Biochemist: The target is a GCN5-related N-acetyltransferase from Haliscomenobacter.

Target sequence: MENNIEIQAVQSHELPFLVQMSRDTFVHNYAHLNEPIFFQQYLDKAFDPEQVAAEWSDPLNRFFWVKVNGEYAGYCKLMLGAAVKGLEAAGTQVLEIQRIYVLDAYQKLGLGKLMLQKALAIAAENELTWIWLGVWEDNHKAINWYTSQGFEPFGEHTFWMGDDPQRDWLMRRKV

Starting minibinder sequence: QPMTYLEQLDDIARRAAHTKDPKVRQALIEERKRLLDEMKHTPEGLAALREYRRQYESAALPA

Predicted complex (target, then binder):
Amino acid sequence: MENNIEIQAVQSHELPFLVQMSRDTFVHNYAHLNEPIFFQQYLDKAFDPEQVAAEWSDPLNRFFWVKVNGEYAGYCKLMLGAAVKGLEAAGTQVLEIQRIYVLDAYQKLGLGKLMLQKALAIAAENELTWIWLGVWEDNHKAINWYTSQGFEPFGEHTFWMGDDPQRDWLMRRKV
Amino acid sequence: QPMTYLEQLDDIARRAAHTKDPKVRQALIEERKRLLDEMKHTPEGLAALREYRRQYESAALPA
């Protein structure tokens, strides 16, 4: 059975659902891996509706859905043009993948690769030279997947889950 | 040759993520909180806060 897969920009009327899905996917994937107090501190800031709306309104941020047969199957958040330590020669010619999630029900349909291909196309259209991301050091599945997609480590940085400092690997790929 | 706010916060973050001593980790968390509070009081500090939150609190979600 063939699936109809579409990638579509998040529209303003969809923002309440973006907040809900991004919060629910984050809780589903990470709540059990973190101390509840620190996790709640982060949730309250990161998925606040006003915060998400501000991010969506910023022209350097790009949000898009992936849909399967008209149903929401995942989303991606990109940030263009924000320089990163470890890629100083590229300056602002970088695209960061900040969030990329596929719902469990839609796993194994290649949706992660399709969203990455969209991010690469956006980078190319904006004449950017590198795509990069941070990934939690213990997320070996994600690290292995990005390596298979041509990413390589280039640094590390700390992510603050509330008051809990966590170590991320920084990974990059040429566009 | 004083460190900028972001340089100080970078150093704190790196040390906090790598220390195994709970007392040192807690001291670093408290130092971070004091510095972040100090930054709220000047335009330079507020600009640094926005960049700090981008680097350390909003950018690490796809894991």

Both the structures and the binding effects are computed rather than measured, so they may be mistaken.

What happens when the binder takes alanine 13 to isoleucine and alanine 60 to leucine?

Structural biologist: The pair is predicted to destabilize the complex. Ala13 rests against the target's Thr158 and Trp160, and Ala60 against its Phe159. The candidate has no reliable placement; crowding is plausible, but neither substitution can be singled out.

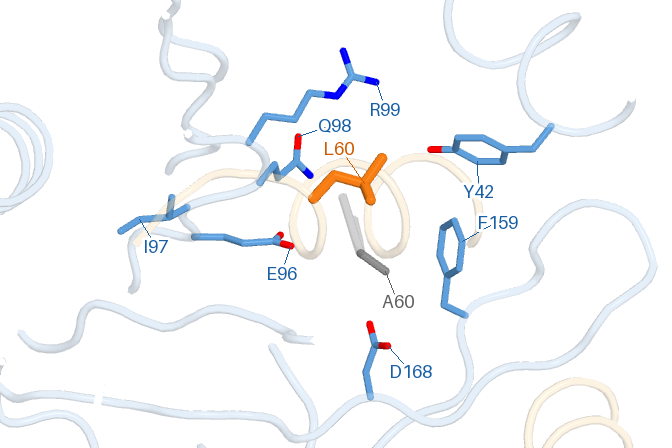
Alanine 60 to leucine is overlaid on the earlier pose, with the old side chain gray, the new one orange and target residues, including Gln98 and Phe159, blue. Here and below, any dashes link polar atoms that lie close in one sampled model; the text follows the consensus of the predictions, so the two can differ.

Biochemist: And the binder's arginine 32 to valine?

Structural biologist: Predicted affinity is lower. Arg32 lies against target Trp160 and forms a salt bridge with target Asp163. No dependable pose emerges, but short, uncharged valine probably cannot fill that role.

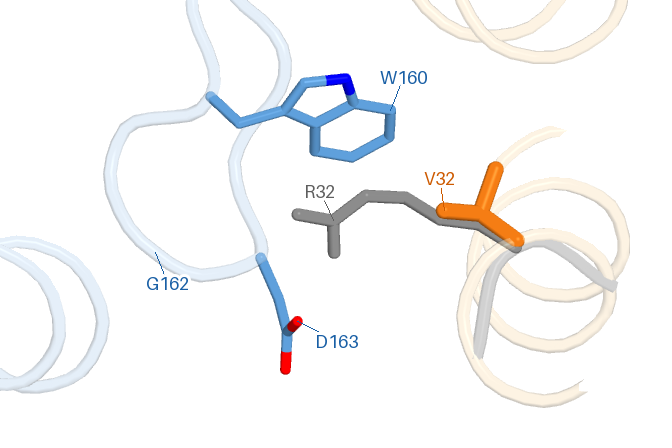
Arginine 32 to valine is overlaid on the earlier pose near target Trp160 and Asp163.

Biochemist: What about alanine 60 to glycine?

Structural biologist: The predicted effect is neutral, so the starting design remains the incumbent. Without the methyl group that meets target Phe159, glycine only grazes that ring and the target's Gln98 and Gly134. The methyl seems dispensable.

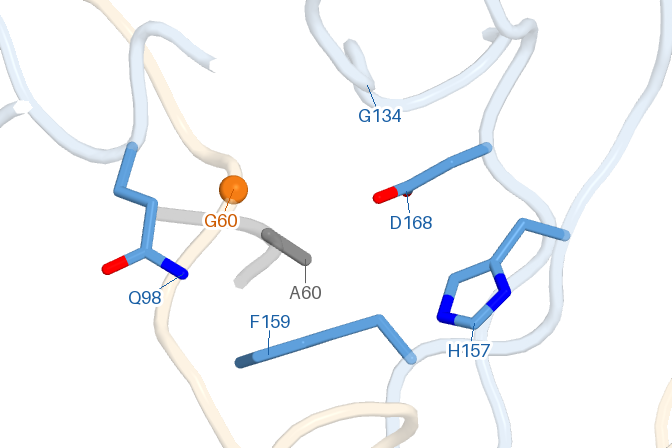
Alanine 60 to glycine appears with target Gln98, Gly134 and Phe159.

Biochemist: How does arginine 32 to lysine fare?

Structural biologist: Predicted affinity is about the same, and arginine stays. Lysine, also long and positive, preserves the interactions with target Trp160 and Asp163, although binder Arg25 loses its salt bridge to target Asp164.

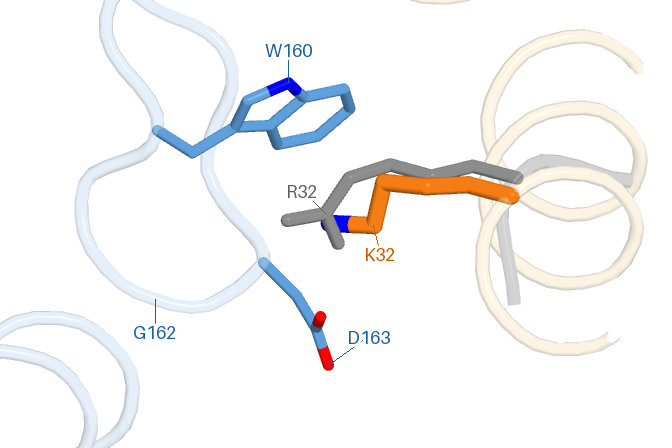
Arginine 32 to lysine appears beside target Trp160 and Asp163.

Biochemist: What about lysine 33 to histidine with alanine 60 to glycine?

Structural biologist: This candidate is predicted to stabilize the complex and becomes the incumbent. His33 hydrogen-bonds to target Asp163, replacing a salt bridge. The pose shifts: the Gly60 backbone bonds to target Tyr146, and binder Glu57 pairs with target Lys77, while hydrogen bonds to target Trp160 are lost. Glycine alone is neutral, so the gain may come from histidine or from the combination.

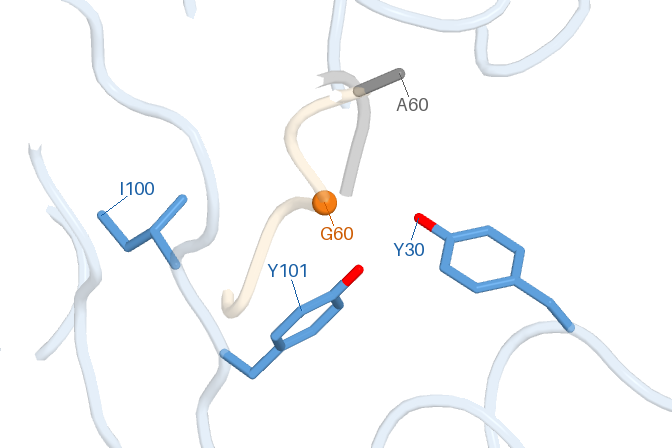
Alanine 60 to glycine appears near target Tyr30 and Tyr101, with the old binder overlaid on the new pose.

Biochemist: From there, leucine 61 to methionine?

Structural biologist: The calculation has no real preference, so leucine stays. Leu61 now nestles against target Lys141, Ala142 and Tyr146, whereas methionine merely brushes target Tyr30 and Tyr101. The contacts don't explain the tie.

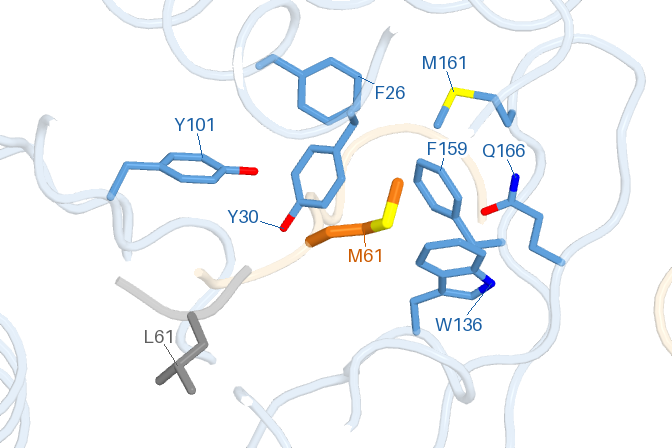
Leucine 61 to methionine appears near target Tyr30 and Tyr101, with the old binder overlaid on the new pose.

Biochemist: And alanine 16 to leucine, in the binder's first helix?

Structural biologist: It is expected to be a much weaker binder. Ala16 fits against target Trp160 and Pro165. The candidate cannot be placed with confidence, which suggests there is little room for leucine.

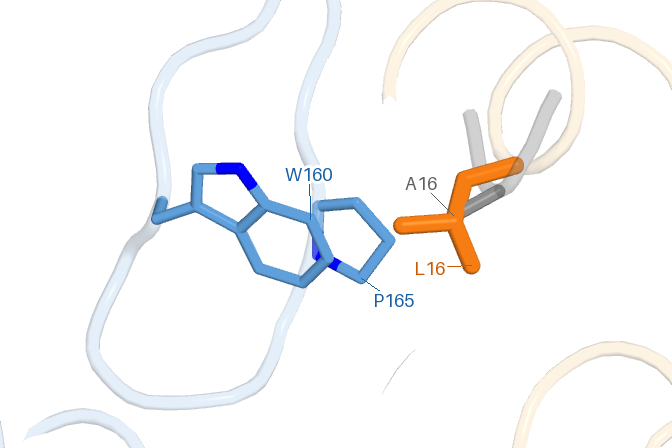
Alanine 16 to leucine is overlaid on the earlier pose beside target Trp160 and Pro165.

Biochemist: What of serine 58 to valine with proline 62 to arginine?

Structural biologist: The predicted effect is strongly negative. In the binder's tail, Ser58 touches target Phe159 and hydrogen-bonds to target Asp168, while Pro62 sits among the target's Ile100, Gly112, Trp145 and Tyr146. Losing the hydroxyl or putting charge in that nonpolar patch could hurt, but there is no trustworthy pose to check.

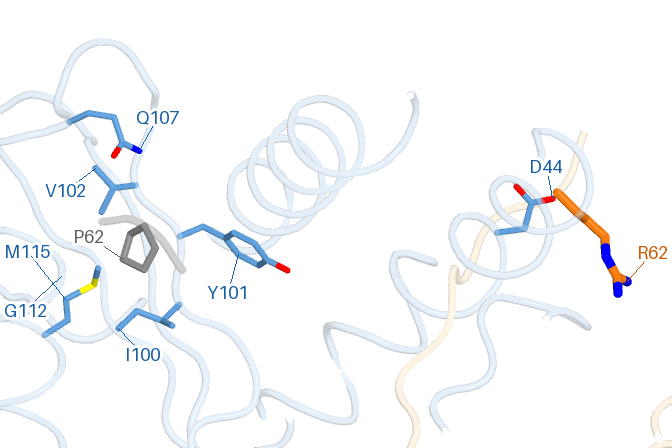
Proline 62 to arginine is overlaid on the earlier pose near target Ile100 and Gly112.

Biochemist: How about tyrosine 56 to glutamine?

Structural biologist: Predicted affinity is much higher, and Gln56 joins the incumbent. In this binder loop, tyrosine only skims target Thr158 and Phe159; glutamine skims those plus target Tyr42 and Trp160. Such faint contacts don't explain so large a gain.

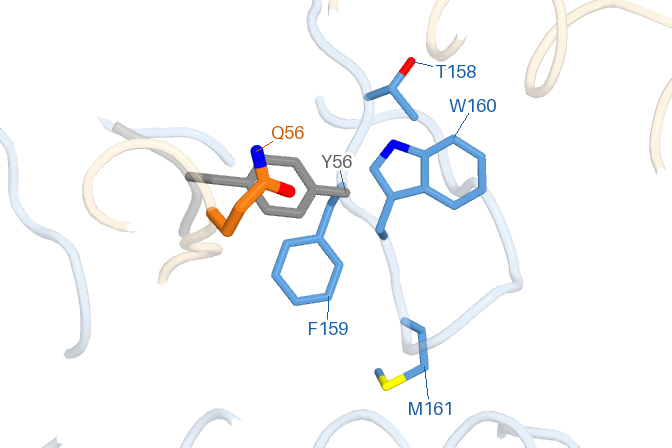
Tyrosine 56 to glutamine appears with target Thr158, Phe159 and Trp160.

Biochemist: And alanine 13 to serine with arginine 32 to threonine?

Structural biologist: The pair is heavily disfavored by the calculation. Ser13 hydrogen-bonds to target Thr158 and Arg167, and Thr32 still meets target Trp160. However, binder positions 13 and 16 both lose their packing against that tryptophan, and binder Asp10 switches from target Lys85 to Arg167. The lost packing may outweigh the new bonds, though either substitution could be responsible.

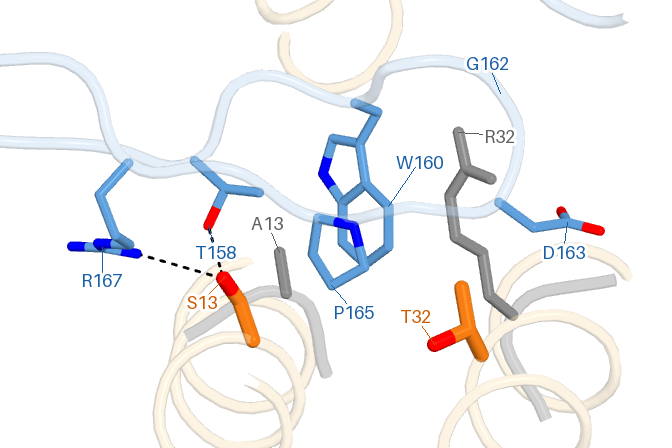
Alanine 13 to serine and arginine 32 to threonine appear with target Thr158, Trp160 and Arg167.

Biochemist: What about histidine 33 to asparagine with glycine 60 to methionine?

Structural biologist: Together they are predicted to destabilize the complex greatly. Asn33 loses hold of target Asp163. Met60 reaches the target's Phe26, Tyr30 and Tyr101 but gives up the backbone bond to its Tyr146. Polar links to target Lys85 and Glu156 also disappear, and the added packing apparently cannot compensate.

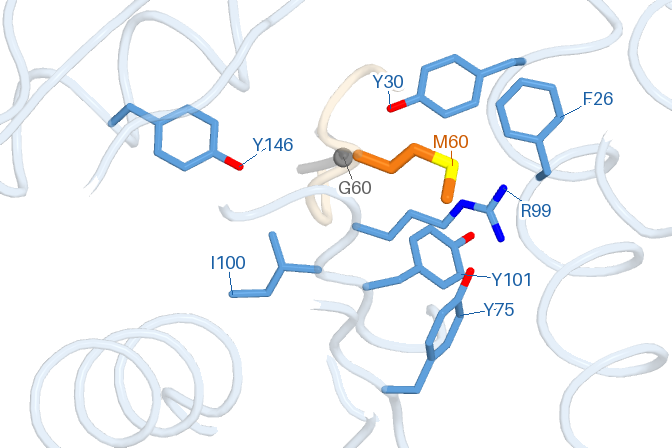
Glycine 60 to methionine appears among target Phe26, Tyr30, Tyr101 and Tyr146.

Biochemist: And arginine 25 to proline with arginine 54 to glutamine?

Structural biologist: Predicted affinity is far lower. Arg25 leans on target Pro165, while Arg54 bridges to target Asp58, touches target Met79 and bonds through its backbone to target Gln98. The candidate's placement is uncertain. Proline may disrupt the binder's second helix, and glutamine removes a charge from its third.

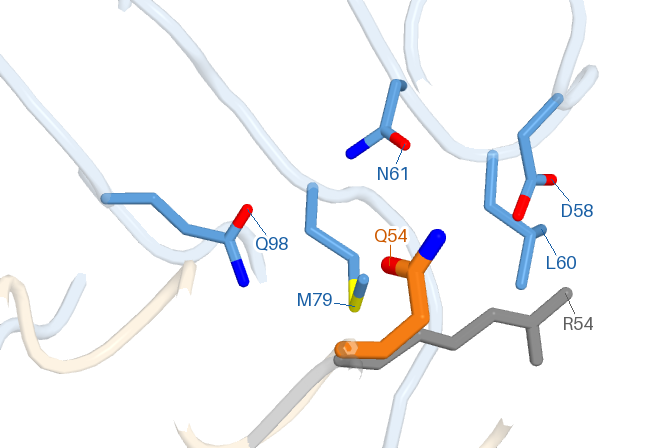
Arginine 54 to glutamine is overlaid on the earlier pose near target Asp58, Met79 and Gln98.

Biochemist: How do isoleucine 29 to phenylalanine and leucine 61 to arginine fare?

Structural biologist: The calculation strongly disfavors them. Ile29 fits against target Trp160 and Asp163, and Leu61 against target Lys141 and Ala142. Extra bulk at 29 or positive charge near that lysine might interfere, but no convincing pose shows which.

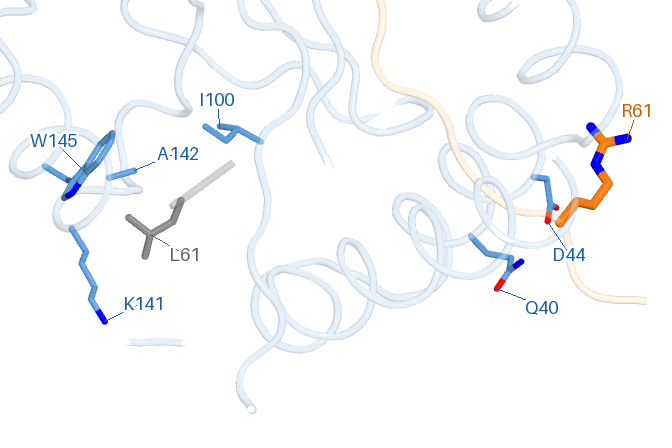
Leucine 61 to arginine is overlaid on the earlier pose near target Lys141 and Ala142.

Biochemist: What about glutamate 57 to valine with proline 62 to arginine?

Structural biologist: A much weaker binder is expected. Valine forfeits the salt bridges to target Lys77 and Arg99. The pose shifts, and Arg62 leaves proline's nonpolar patch to lie against target Trp136 and Phe159 and pair with target Asp168. That apparently cannot replace what is lost.

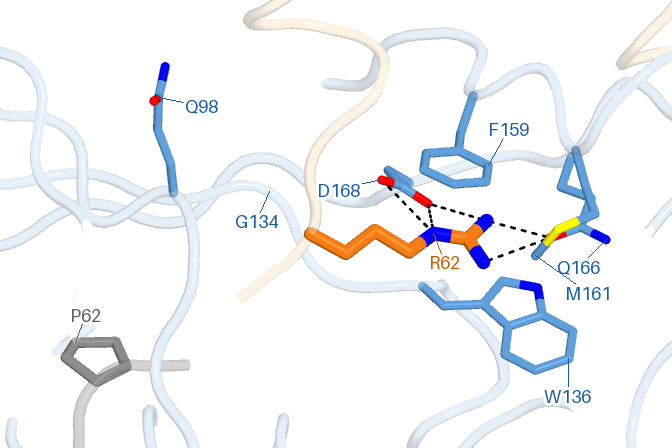
Proline 62 to arginine appears near target Trp136, Phe159 and Asp168, with the old binder overlaid on the new pose.

Biochemist: And arginine 32 to leucine with glycine 60 to leucine?

Structural biologist: The predicted effect is large and negative. The incumbent contacts target Trp160 through Arg32 and target Tyr146 through Gly60; the candidate yields no reliable arrangement. Bulk at 60 again accompanies a loss, though always alongside another substitution.

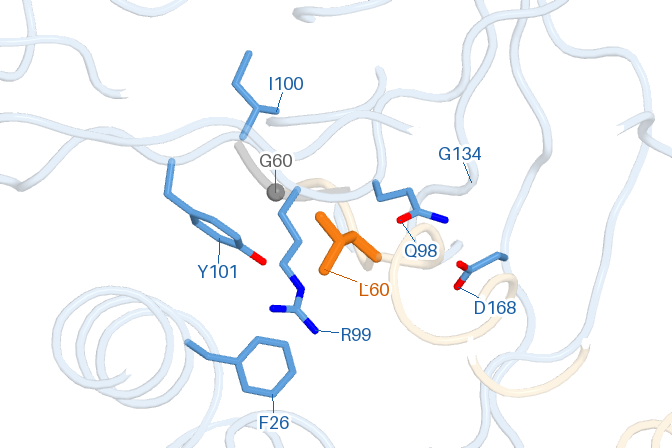
Glycine 60 to leucine is overlaid on the earlier pose near target Phe26, Arg99 and Tyr101.

Biochemist: What does arginine 54 to lysine do?

Structural biologist: It is predicted to destabilize the complex severely. Lysine keeps the charge but makes no lasting contact, losing target Asp58, Met79 and Gln98. Arginine's reach and broad guanidinium group probably matter here.

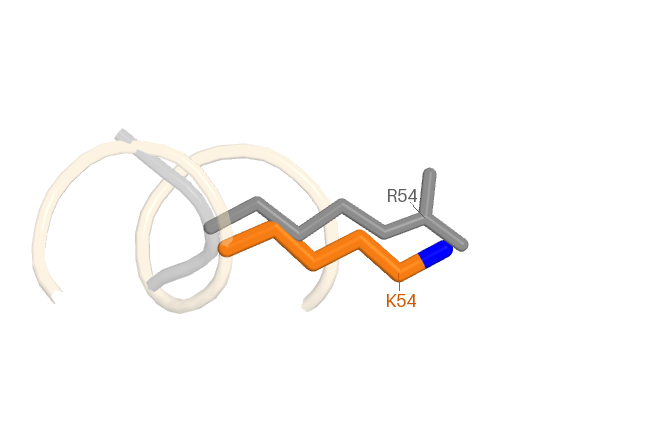
Arginine 54 to lysine appears with the old binder overlaid on the new pose and no target residue close enough to draw.

Biochemist: How about alanine 13 to aspartate?

Structural biologist: The predicted effect is positive, and Asp13 enters the incumbent. It retains alanine's backbone bond to target Thr158 and its packing against target Thr158 and Trp160, while adding a hydrogen bond to that tryptophan. Binder Gln56 also bonds to the tryptophan's backbone. Adding bonds while preserving this packing plausibly explains the gain.

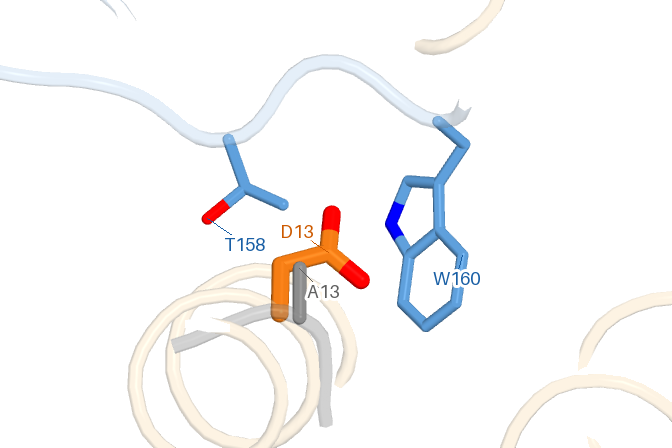
Alanine 13 to aspartate appears beside target Thr158 and Trp160.

Biochemist: And serine 58 to tyrosine?

Structural biologist: This is expected to be a weaker binder, so serine stays. Tyrosine spreads across target Tyr30, Trp136, Phe159 and Asp168 but loses serine's hydrogen bond to that aspartate. The small polar side chain seems a better fit.

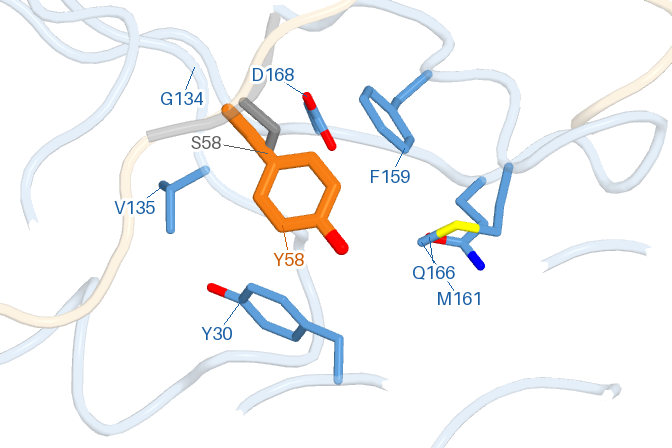
Serine 58 to tyrosine appears with target Tyr30, Phe159 and Asp168.

Biochemist: Which design ranks highest overall?

Structural biologist: The one combining alanine 13 to aspartate, lysine 33 to histidine, tyrosine 56 to glutamine and alanine 60 to glycine. Its predicted affinity is far higher than the starting design's, and its interface is modelled with confidence.

Its sequence: QPMTYLEQLDDIDRRAAHTKDPKVRQALIEERHRLLDEMKHTPEGLAALREYRRQQESAGLPA

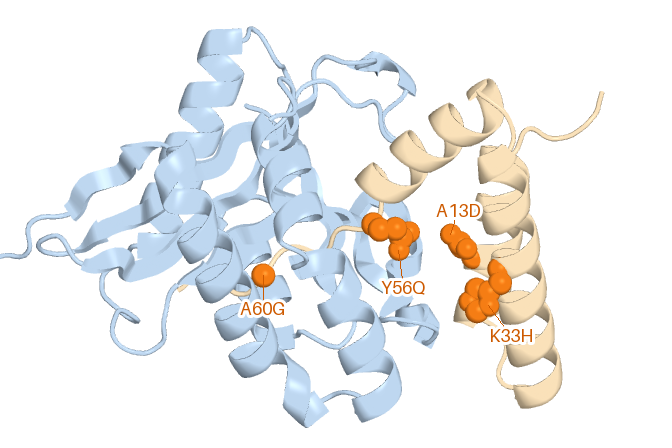
The whole complex shows the target in pale blue and the binder in pale orange, with side chains that differ from the start as orange spheres.

Biochemist: So what does this target want from a binder?

Structural biologist: The predictions favor a close fit around target Trp160. On the binder's helices, that means an aspartate at 13 that both packs and hydrogen-bonds, small Ala16, nonpolar Ile29 and a long, positive side chain at 32, with His33 bonding to target Asp163 nearby. They also favor arginine over lysine at 54, and glutamine over tyrosine at 56.

In the binder's tail, the preferred design has acidic Glu57 facing target Lys77 and Arg99, small polar Ser58 bonding to target Asp168, and the backbones of Ala59 and Gly60 bonding to target Gly134 and Tyr146. Nonpolar Leu61 and Pro62 lie along the target helix bearing Ala142 and Trp145.

The predictions argue most directly against bulk at binder positions 16 and 58, valine at 32 and lysine at 54. Large residues at 60 and arginine at 61 or 62 also look unfavorable, though that evidence comes only from paired substitutions. New contacts seem most useful when the packing around target Trp160 survives.